# Tuning a minibinder against a RusA family endodeoxyribonuclease

The target is a RusA family crossover junction endodeoxyribonuclease from Gammaproteobacteria.

Target sequence: MEERLENCLVRVPIAVRNKLSGVTNAGSHVVIINGEPVGKGRPRFTRSGRCYTPRQTLEAEQAVRSAVIRQYAGSPLPGALAVELLAISQIPKSWSGKRQKAARDGELRPGRKPDFDNLVKLYCDALNGVLWEDDKQIVDGRCIKVYGERPGVMLWFWPV

Starting binder: SRRERRRRRRELRELERIRRILLKLIELLQQNLSRMETYKRVVKARGGGENRRKAREAQEEIDFIEYIIRELQRELRRVERRIEELRRMQ

Predicted starting complex, target first:
């Protein structure tokens, strides 16, 4: 019987293993933010009609910046960029063993909040002035939602 | 058979690609850890409650990255073992 990758005891999310095509490109960088992925909250309005960002969103953006600044010592990258974002949600402990295994194997993916677009917005907005000057520089982007044993966000970025 | 040999060669090429990705990712993450350890040492040396909090936060981040690296290293060993096995079949 041939040895198959499915016999691996390692529970690194399959998307990480199968979706790292850009990590070997020249000038590639990776940053990791621990904890459950957070999406940008919807704008809110004061009674006077002013638009503001919810406190929870602001706190998440600050946490992302703080974690990334500890990892990334460079200047914001200039020019066109590619970005891959892997959002790893915690596998619920209350699920059956069969369902937990499906989640670990990547067969079951998060069909819940945060939404794909809100994830991209939070992390890209949070990192303006840190990894890039402005997220309009991102011309090639990918966001992947998976379950994992420990929650976090992995973000790869490189010049195009 | 010819079909089997072709399948093994495709698997070998894919495994070699995965190996390069794992090695590069581990390298990048180890560089990040080095910077984070330095940050933690500096902040801890400053002292005070706020700096102790910053050091604890950095330690939590370090622990998570180390966990990811260990998972990647485990997968790398599995991939390298399979590569060696396939090369012996040629």
């Amino acid at each position: 019987m041939e040895e198959r990758l499915e016999n691996c005891l390692v529970r690194v999310p399959i998307a990480v293993r199968n979706k790292l095509s850009g990590v070997t490109n020249a000038g590639s960088h990776v940053v990791i933010i621990n904890g459950e992925p957070v999406g940008k909250g919807r704008p809110r309005f004061t009674r006077s009609g002013r638009c503001y960002t919810p406190r929870q969103t602001l706190e998440a953006e600050q946490a992302v910046r703080s974690a990334v600044i500890r990892q990334y010592a460079g200047s914001p990258l200039p020019g066109a960029l590619a970005v891959e974002l892997l959002a790893i949600s915690q596998i619920p402990k209350s699920w059956s063993g069969k369902r937990q295994k499906a989640a670990r194997d990547g067969e079951l993916r998060p069909g819940r909040k945060p939404d794909f677009d809100n994830l991209v917005k939070l992390y890209c907005d949070a990192l303006n002035g840190v990894l890039w000057e402005d997220d309009k520089q991102i011309v090639d982007g990918r966001c992947i939602k998976v379950y994992g044993e420990r929650p976090g966000v992995m973000l790869w970025f490189w010049p195009v | 058979s010819r079909r089997e040999r072709r399948r093994r060669r495709r698997e070998l090429r894919e495994l070699e690609r995965i190996r390069r990705i794992l090695l590069k990712l581990i390298e990048l993450l180890q560089q990040n850890l080095s910077r984070m350890e330095t940050y933690k040492r500096v902040v801890k040396a400053r002292g005070g409650g706020e700096n102790r909090r910053k050091a604890r936060e950095a330690q939590e981040e370090i622990d998570f990255i180390e966990y990811i690296i260990r998972e990647l290293q485990r997968e790398l060993r599995r991939v390298e073992r399979r590569i060696e096995e396939l090369r012996r079949m040629q």

Every structure and binding outcome here is a computational prediction, and none has been measured.

## Mutant 1: Glutamate 71 to aspartate

When glutamate 71 is changed to aspartate in the starting binder, our first template, predicted binding holds steady. Glu71, in the binder's second helix, has no lasting contact with the target, and the shorter aspartate only grazes the target's Val12. There seems to be little to lose or gain, and the template keeps its glutamate.

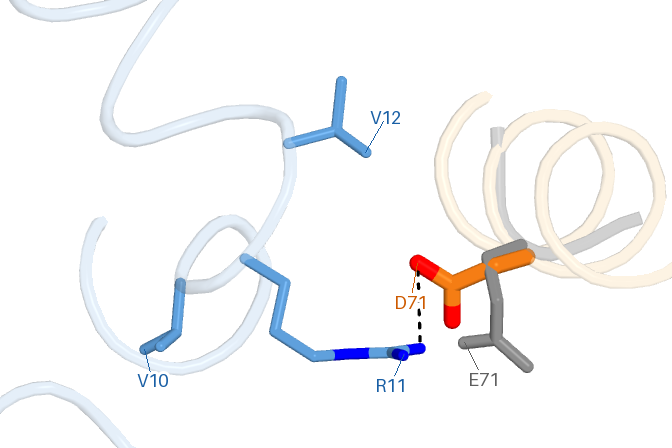
Glutamate 71 to aspartate near the target's Val10, Arg11 and Val12, with the old side chain in gray, the new one in orange and target residues in blue. In every panel, a dashed line is a polar contact in that particular model; the text follows the consensus of the predictions, so the two can differ.

## Mutant 2: Phenylalanine 64 to tyrosine

With phenylalanine 64 changed to tyrosine, the binder's predicted engagement with the target strengthens. Phe64, in the second helix, rests against the target's Ile32 and Asn34 on a strand, and against Arg150, Pro151 and Gly152, where a loop runs into another strand.

Tyrosine keeps all of this and adds hydrogen bonding to the backbone of that Arg150 to Gly152 stretch. The two side chains differ only by a hydroxyl, so the likely explanation is that it finds polar partners while the ring stays seated. This mutant becomes the template.

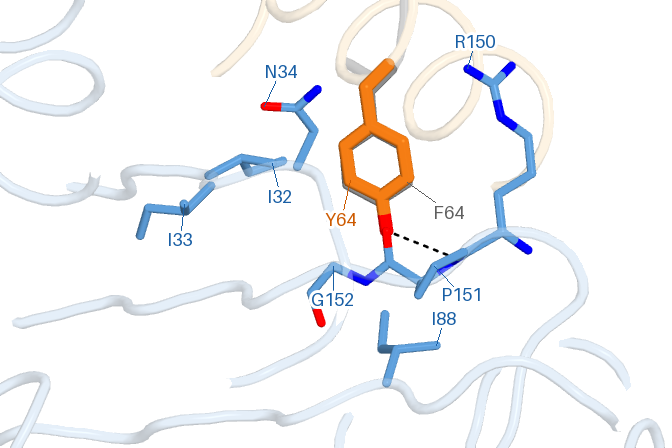
Phenylalanine 64 to tyrosine among the target's Ile32, Asn34, Arg150, Pro151 and Gly152.

## Mutant 3: Isoleucine 65 to phenylalanine

Changing isoleucine 65 to phenylalanine leaves predicted binding about where it was. Both side chains lean on the target's Ile32 and Gln71. The binder shifts, bringing its Leu25 against the target's Met154 and its Leu28 against the target's Ser28. The larger hydrophobic group appears to be accommodated without net benefit, so Ile65 stays.

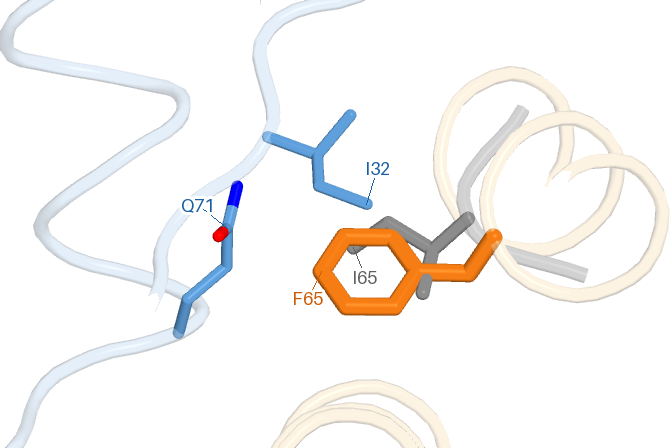
Isoleucine 65 to phenylalanine beside the target's Ile32 and Gln71.

## Mutant 4: Glutamate 37 to lysine, valine 43 to alanine, glutamate 61 to aspartate

In a word, the prediction for glutamate 37 to lysine, valine 43 to alanine and glutamate 61 to aspartate is neutral. Positions 37 and 43, in the first helix, stay clear of the target before and after.

The binder's Glu61 lies along the target's Ala67 and Arg70 and forms a salt bridge with that arginine. Aspartate gives up the packing but keeps the bridge, which suggests that charge matters more than length here. Elsewhere, the binder's Arg7 and Glu14 pair with the target's Glu2 and Lys19, respectively, which may offset the loss. The template is unchanged.

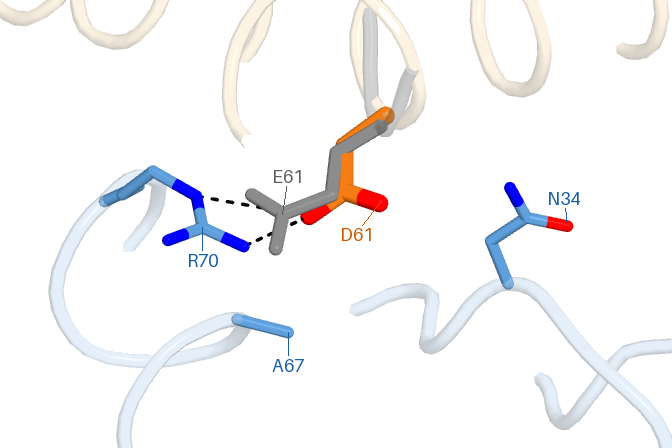
Glutamate 61 to aspartate near the target's Asn34, Ala67 and Arg70.

## Mutant 5: Lysine 24 to tyrosine, arginine 35 to methionine, arginine 82 to glutamine

When lysine 24 becomes tyrosine, arginine 35 methionine and arginine 82 glutamine, predicted binding declines sharply. In the template, Lys24 touches the target's Val23 and Thr24, Arg35 hydrogen-bonds to the backbone of the target's Gln71, and Arg82 has no regular partner.

The mutant cannot be placed on the target with any confidence, so there are no new contacts to read. Methionine cannot donate the hydrogen bond that arginine did, making it a reasonable suspect, but the other changes could also be responsible. None is carried forward.

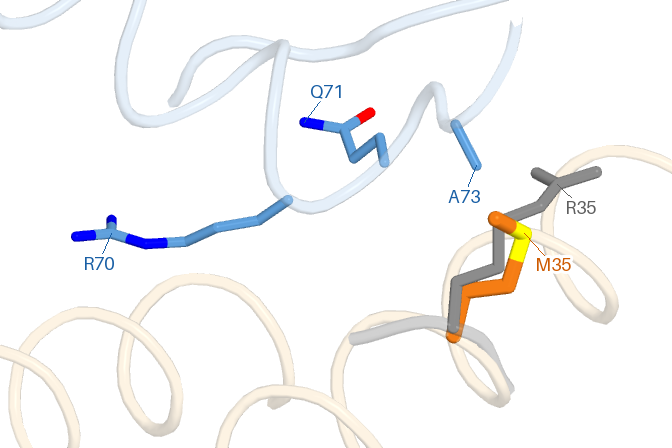
Arginine 35 to methionine near the target's Arg70, Gln71 and Ala73, with the mutant laid onto the template's pose.

## Mutant 6: Methionine 36 to valine, arginine 74 to glutamate, glutamate 75 to valine

The mutant with methionine 36 to valine, arginine 74 to glutamate and glutamate 75 to valine is expected to engage the target more strongly. Val36 keeps methionine's contacts with the target's Arg70 and Gln71. Position 74 stays out of contact. At position 75, a glutamate against the target's Leu9 gives way to a valine against Cys8, plausibly a better match for this nonpolar patch of helix.

Elsewhere, the binder's Glu61 now touches and hydrogen-bonds to the target's Gln71. The binder's Arg17 also meets the target's Lys19, while its Lys24 leaves the target's Val23. No single change can take the credit, and all three enter the template.

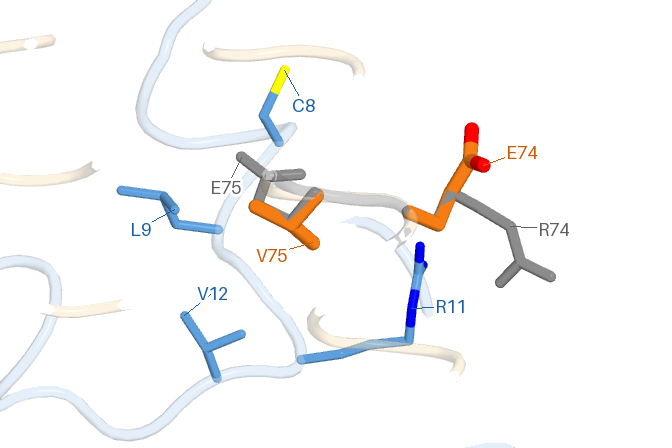
Glutamate 75 to valine and arginine 74 to glutamate near the target's Cys8, Leu9, Arg11 and Val12.

## Mutant 7: Tyrosine 64 to tryptophan

Changing tyrosine 64 to tryptophan weakens predicted binding. Tryptophan covers the same target residues, Ile32 to Asn34 and Arg150 to Gly152, but the backbone hydrogen bonding disappears. The binder's Leu22 also loses the target's Val16. Tryptophan has a donor of its own, but presumably cannot put it where tyrosine's hydroxyl reaches. Tyr64 stays.

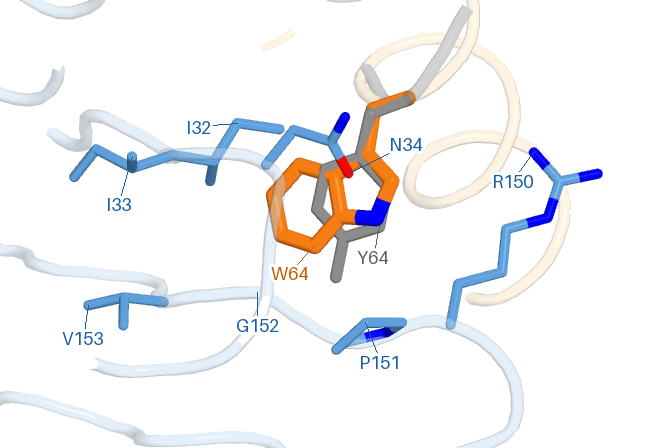
Tyrosine 64 to tryptophan between the target's Ile32 to Asn34 and Arg150 to Val153.

## Mutant 8: Valine 36 to methionine, glutamate 60 to arginine, tyrosine 64 to phenylalanine

The one-word forecast for valine 36 to methionine, glutamate 60 to arginine and tyrosine 64 to phenylalanine is worse. Met36 touches the target's Gln71 but not Arg70, and position 60 only brushes the target's Asn34 with either charge. Phe64 retains the ring contacts without the hydrogen bonding.

The binder's Glu61 also lets go of the target's Gln71, and its Ile68 of the target's Ile32. The decline fits the value of the hydroxyl seen in mutant 2, though the other changes may contribute. The template stands.

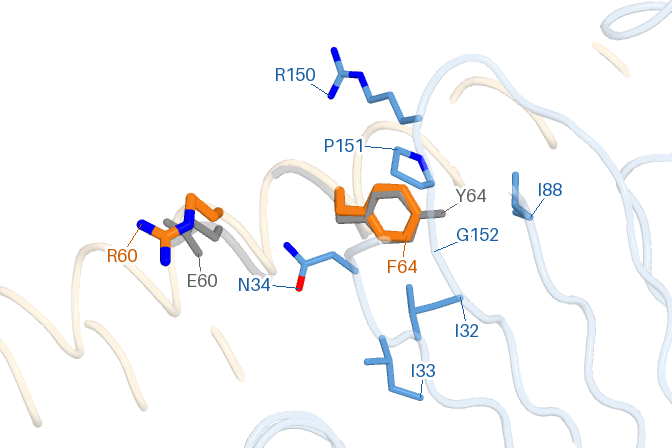
Tyrosine 64 to phenylalanine and glutamate 60 to arginine near the target's Ile32, Asn34 and Arg150 to Gly152.

## Mutant 9: Arginine 17 to histidine

When arginine 17 is changed to histidine, modelled binding holds steady. Arg17, in the first helix, sits against the target's Lys19, putting like charges close together. Histidine keeps the contact, relieves that pairing and hydrogen-bonds to the lysine's backbone.

This looks favorable, and the contacts do not explain why it brings no gain. The binder's Ile21 does trade the target's Val23 for Lys19 and Trp156, so the region may simply be rearranging. Arg17 is retained.

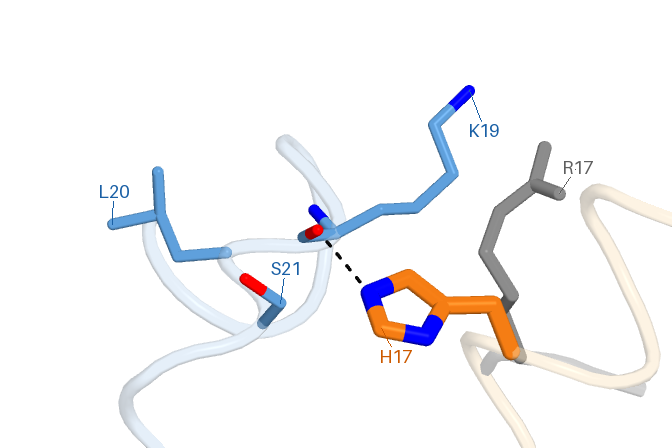
Arginine 17 to histidine beside the target's Lys19, Leu20 and Ser21.

## Mutant 10: Aspartate 63 to tyrosine

With aspartate 63 changed to tyrosine, engagement with the target likely remains steady. Either side chain only skims the target's Arg150. Although it is next to the binder's Tyr64, this position seems too peripheral for a ring to find useful surface. The template keeps Asp63.

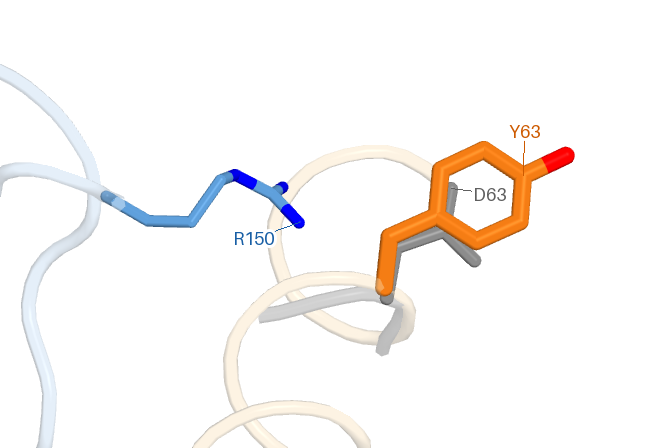
Aspartate 63 to tyrosine near the target's Arg150.

## Mutant 11: Isoleucine 18 to asparagine, isoleucine 21 to valine, valine 75 to arginine

Changing isoleucine 18 to asparagine, isoleucine 21 to valine and valine 75 to arginine leaves predicted binding much as it is. Asn18 loses isoleucine's contact with the target's Leu9. Ile21 was nestled against the target's Val16 and Val23, whereas valine only grazes Val23, Thr24 and Trp156. Arg75 swaps contact with the target's Cys8 for a hydrogen bond to the backbone of Val10.

The binder shifts, and the new bond may compensate for the lost packing. Either way, valine does not appear to be essential at position 75. None of these changes is kept.

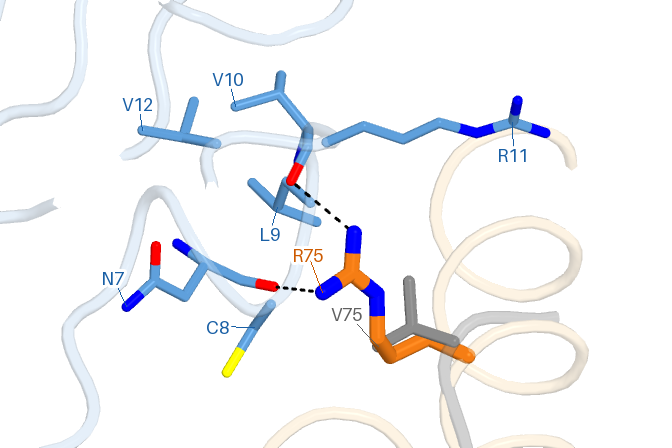
Valine 75 to arginine alongside the target's Cys8, Leu9 and Val10.

## Mutant 12: Arginine 17 to tryptophan, leucine 25 to aspartate, arginine 78 to threonine

Taken together, arginine 17 to tryptophan, leucine 25 to aspartate and arginine 78 to threonine are predicted to be neutral. Trp17 leaves the target's Lys19 for Val23 and Thr24. Thr78 loses arginine's contact with the target's Cys8 and just reaches Leu5.

The surprise is Leu25, which sits among the target's Pro13, Val30, Met154 and Trp156. A charge would normally be costly in such hydrophobic company, but aspartate hydrogen-bonds to the target's Trp156, and the binder's Ile68 picks up the target's Met154. These gains and the new tryptophan contacts may hide a penalty. The template stays as it is.

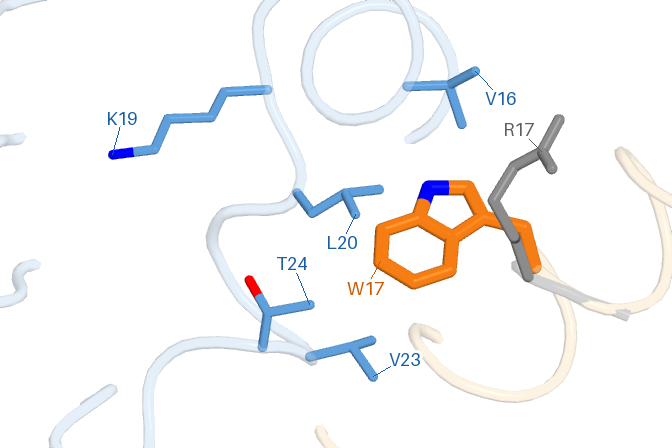
Arginine 17 to tryptophan near the target's Lys19, Val23 and Thr24.

## Mutant 13: Asparagine 32 to histidine, isoleucine 65 to asparagine, arginine 82 to histidine

When asparagine 32 becomes histidine, isoleucine 65 asparagine and arginine 82 histidine, predicted binding declines. Asn32 hydrogen-bonds to the target's Val30 backbone and to Gln71. Histidine keeps the Val30 bond but now bonds to Gln71 through its backbone. Asn65 loses isoleucine's contact with that glutamine, while His82 newly reaches the target's Arg4 and Cys8.

The binder shifts, and its Leu22 and Leu29 come away from the target's Val16 and Val30, respectively. A poorer fit around the target's Gln71 is a plausible cause, though the changes cannot be separated. All are dropped.

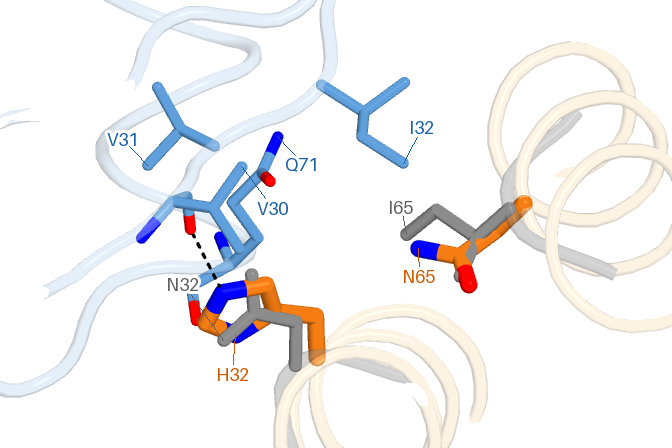
Asparagine 32 to histidine and isoleucine 65 to asparagine around the target's Val30, Ile32 and Gln71.

## Mutant 14: Leucine 28 to lysine, arginine 35 to lysine, tyrosine 64 to phenylalanine

With leucine 28 to lysine, arginine 35 to lysine and tyrosine 64 to phenylalanine, predicted engagement with the target fades. Lys28 preserves leucine's contact with the target's Val30 and adds a hydrogen bond to the Ser28 backbone. Lys35 maintains arginine's bond to the target's Gln71 backbone.

Phe64 again lacks tyrosine's hydrogen bonding, the likeliest culprit given mutant 2. The pose also shifts, costing the binder's Val36 its contact with the target's Gln71 and the binder's Glu61 its hydrogen bond there. The template is retained.

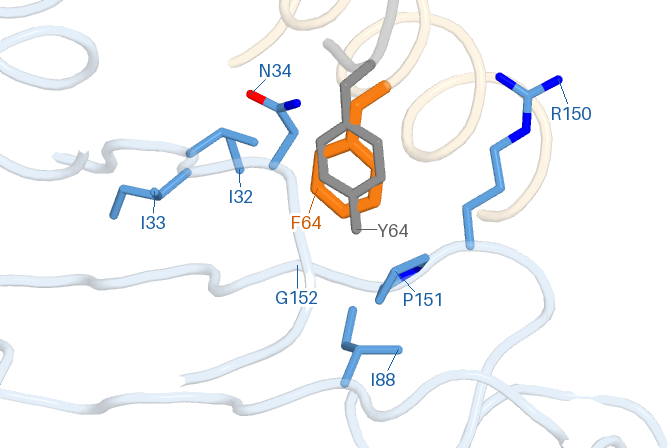
Tyrosine 64 to phenylalanine among the target's Ile32, Asn34 and Arg150 to Gly152.

## Mutant 15: Arginine 35 to valine, tyrosine 67 to histidine, arginine 82 to leucine

Changing arginine 35 to valine, tyrosine 67 to histidine and arginine 82 to leucine greatly weakens predicted binding. The binder adopts a different pose altogether. Val35 has no bond to the target's Gln71 and instead lands on Ile32, Ile88 and Met154. His67 loses tyrosine's contact with the target's Arg150, and Leu82 meets the target's Met1 and Arg4.

As in mutant 5, a large decline accompanies a nonpolar residue at position 35, suggesting that its hydrogen bond helps hold the binder in register. Both mutants also change Arg82, among other differences, so this remains an inference. These changes are not kept.

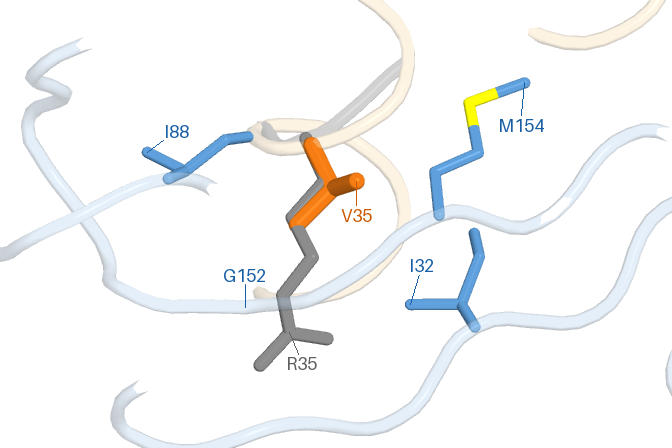
Arginine 35 to valine near the target's Ile32, Ile88, Gly152 and Met154, with the template laid onto the new pose.

## What this target wants

The best design overall is mutant 6, with a confidently modelled interface and better predicted binding than the start. It carries phenylalanine 64 to tyrosine, methionine 36 to valine, arginine 74 to glutamate and glutamate 75 to valine.

Final binder: SRRERRRRRRELRELERIRRILLKLIELLQQNLSRVETYKRVVKARGGGENRRKAREAQEEIDYIEYIIRELQEVLRRVERRIEELRRMQ

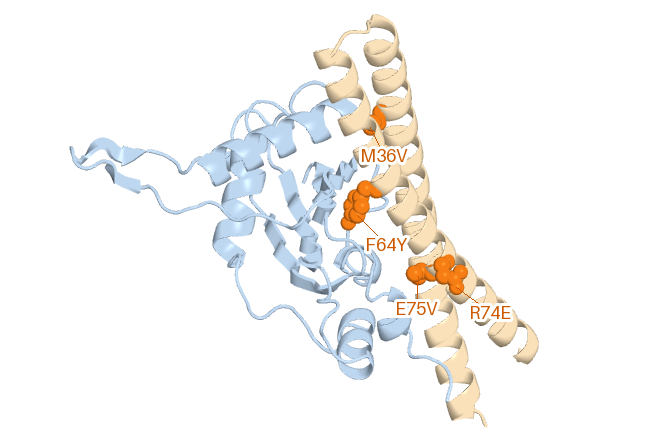
The final complex, with the target in pale blue, the binder in pale orange and the side chains that differ from the start as orange spheres.

The predictions most clearly favor tyrosine at binder position 64, with its ring against the target's Ile32 to Asn34 and its hydroxyl able to reach the backbone of Arg150 to Gly152. Phenylalanine and tryptophan both fall short.

Around the target's Arg70 and Gln71, they favor a binder with a hydrogen-bond donor at position 35, asparagine at 32, an acid at 61 and hydrophobic side chains at 36 and 65, although this evidence comes largely from combined changes. The binder's Glu57 also pairs with the target's Arg70, and its Leu25, Leu28 and Leu29 cover the target's Val30. Binder positions 17, 63 and 71 tolerate the changes tried, as do 25 and 75 in combination with others.

The predictions argue against removing the Tyr64 hydroxyl and, more tentatively, against a nonpolar residue at 35 or a small polar one at 65. Extra bulk alone, whether at 63, 64 or 65, brings no predicted gain.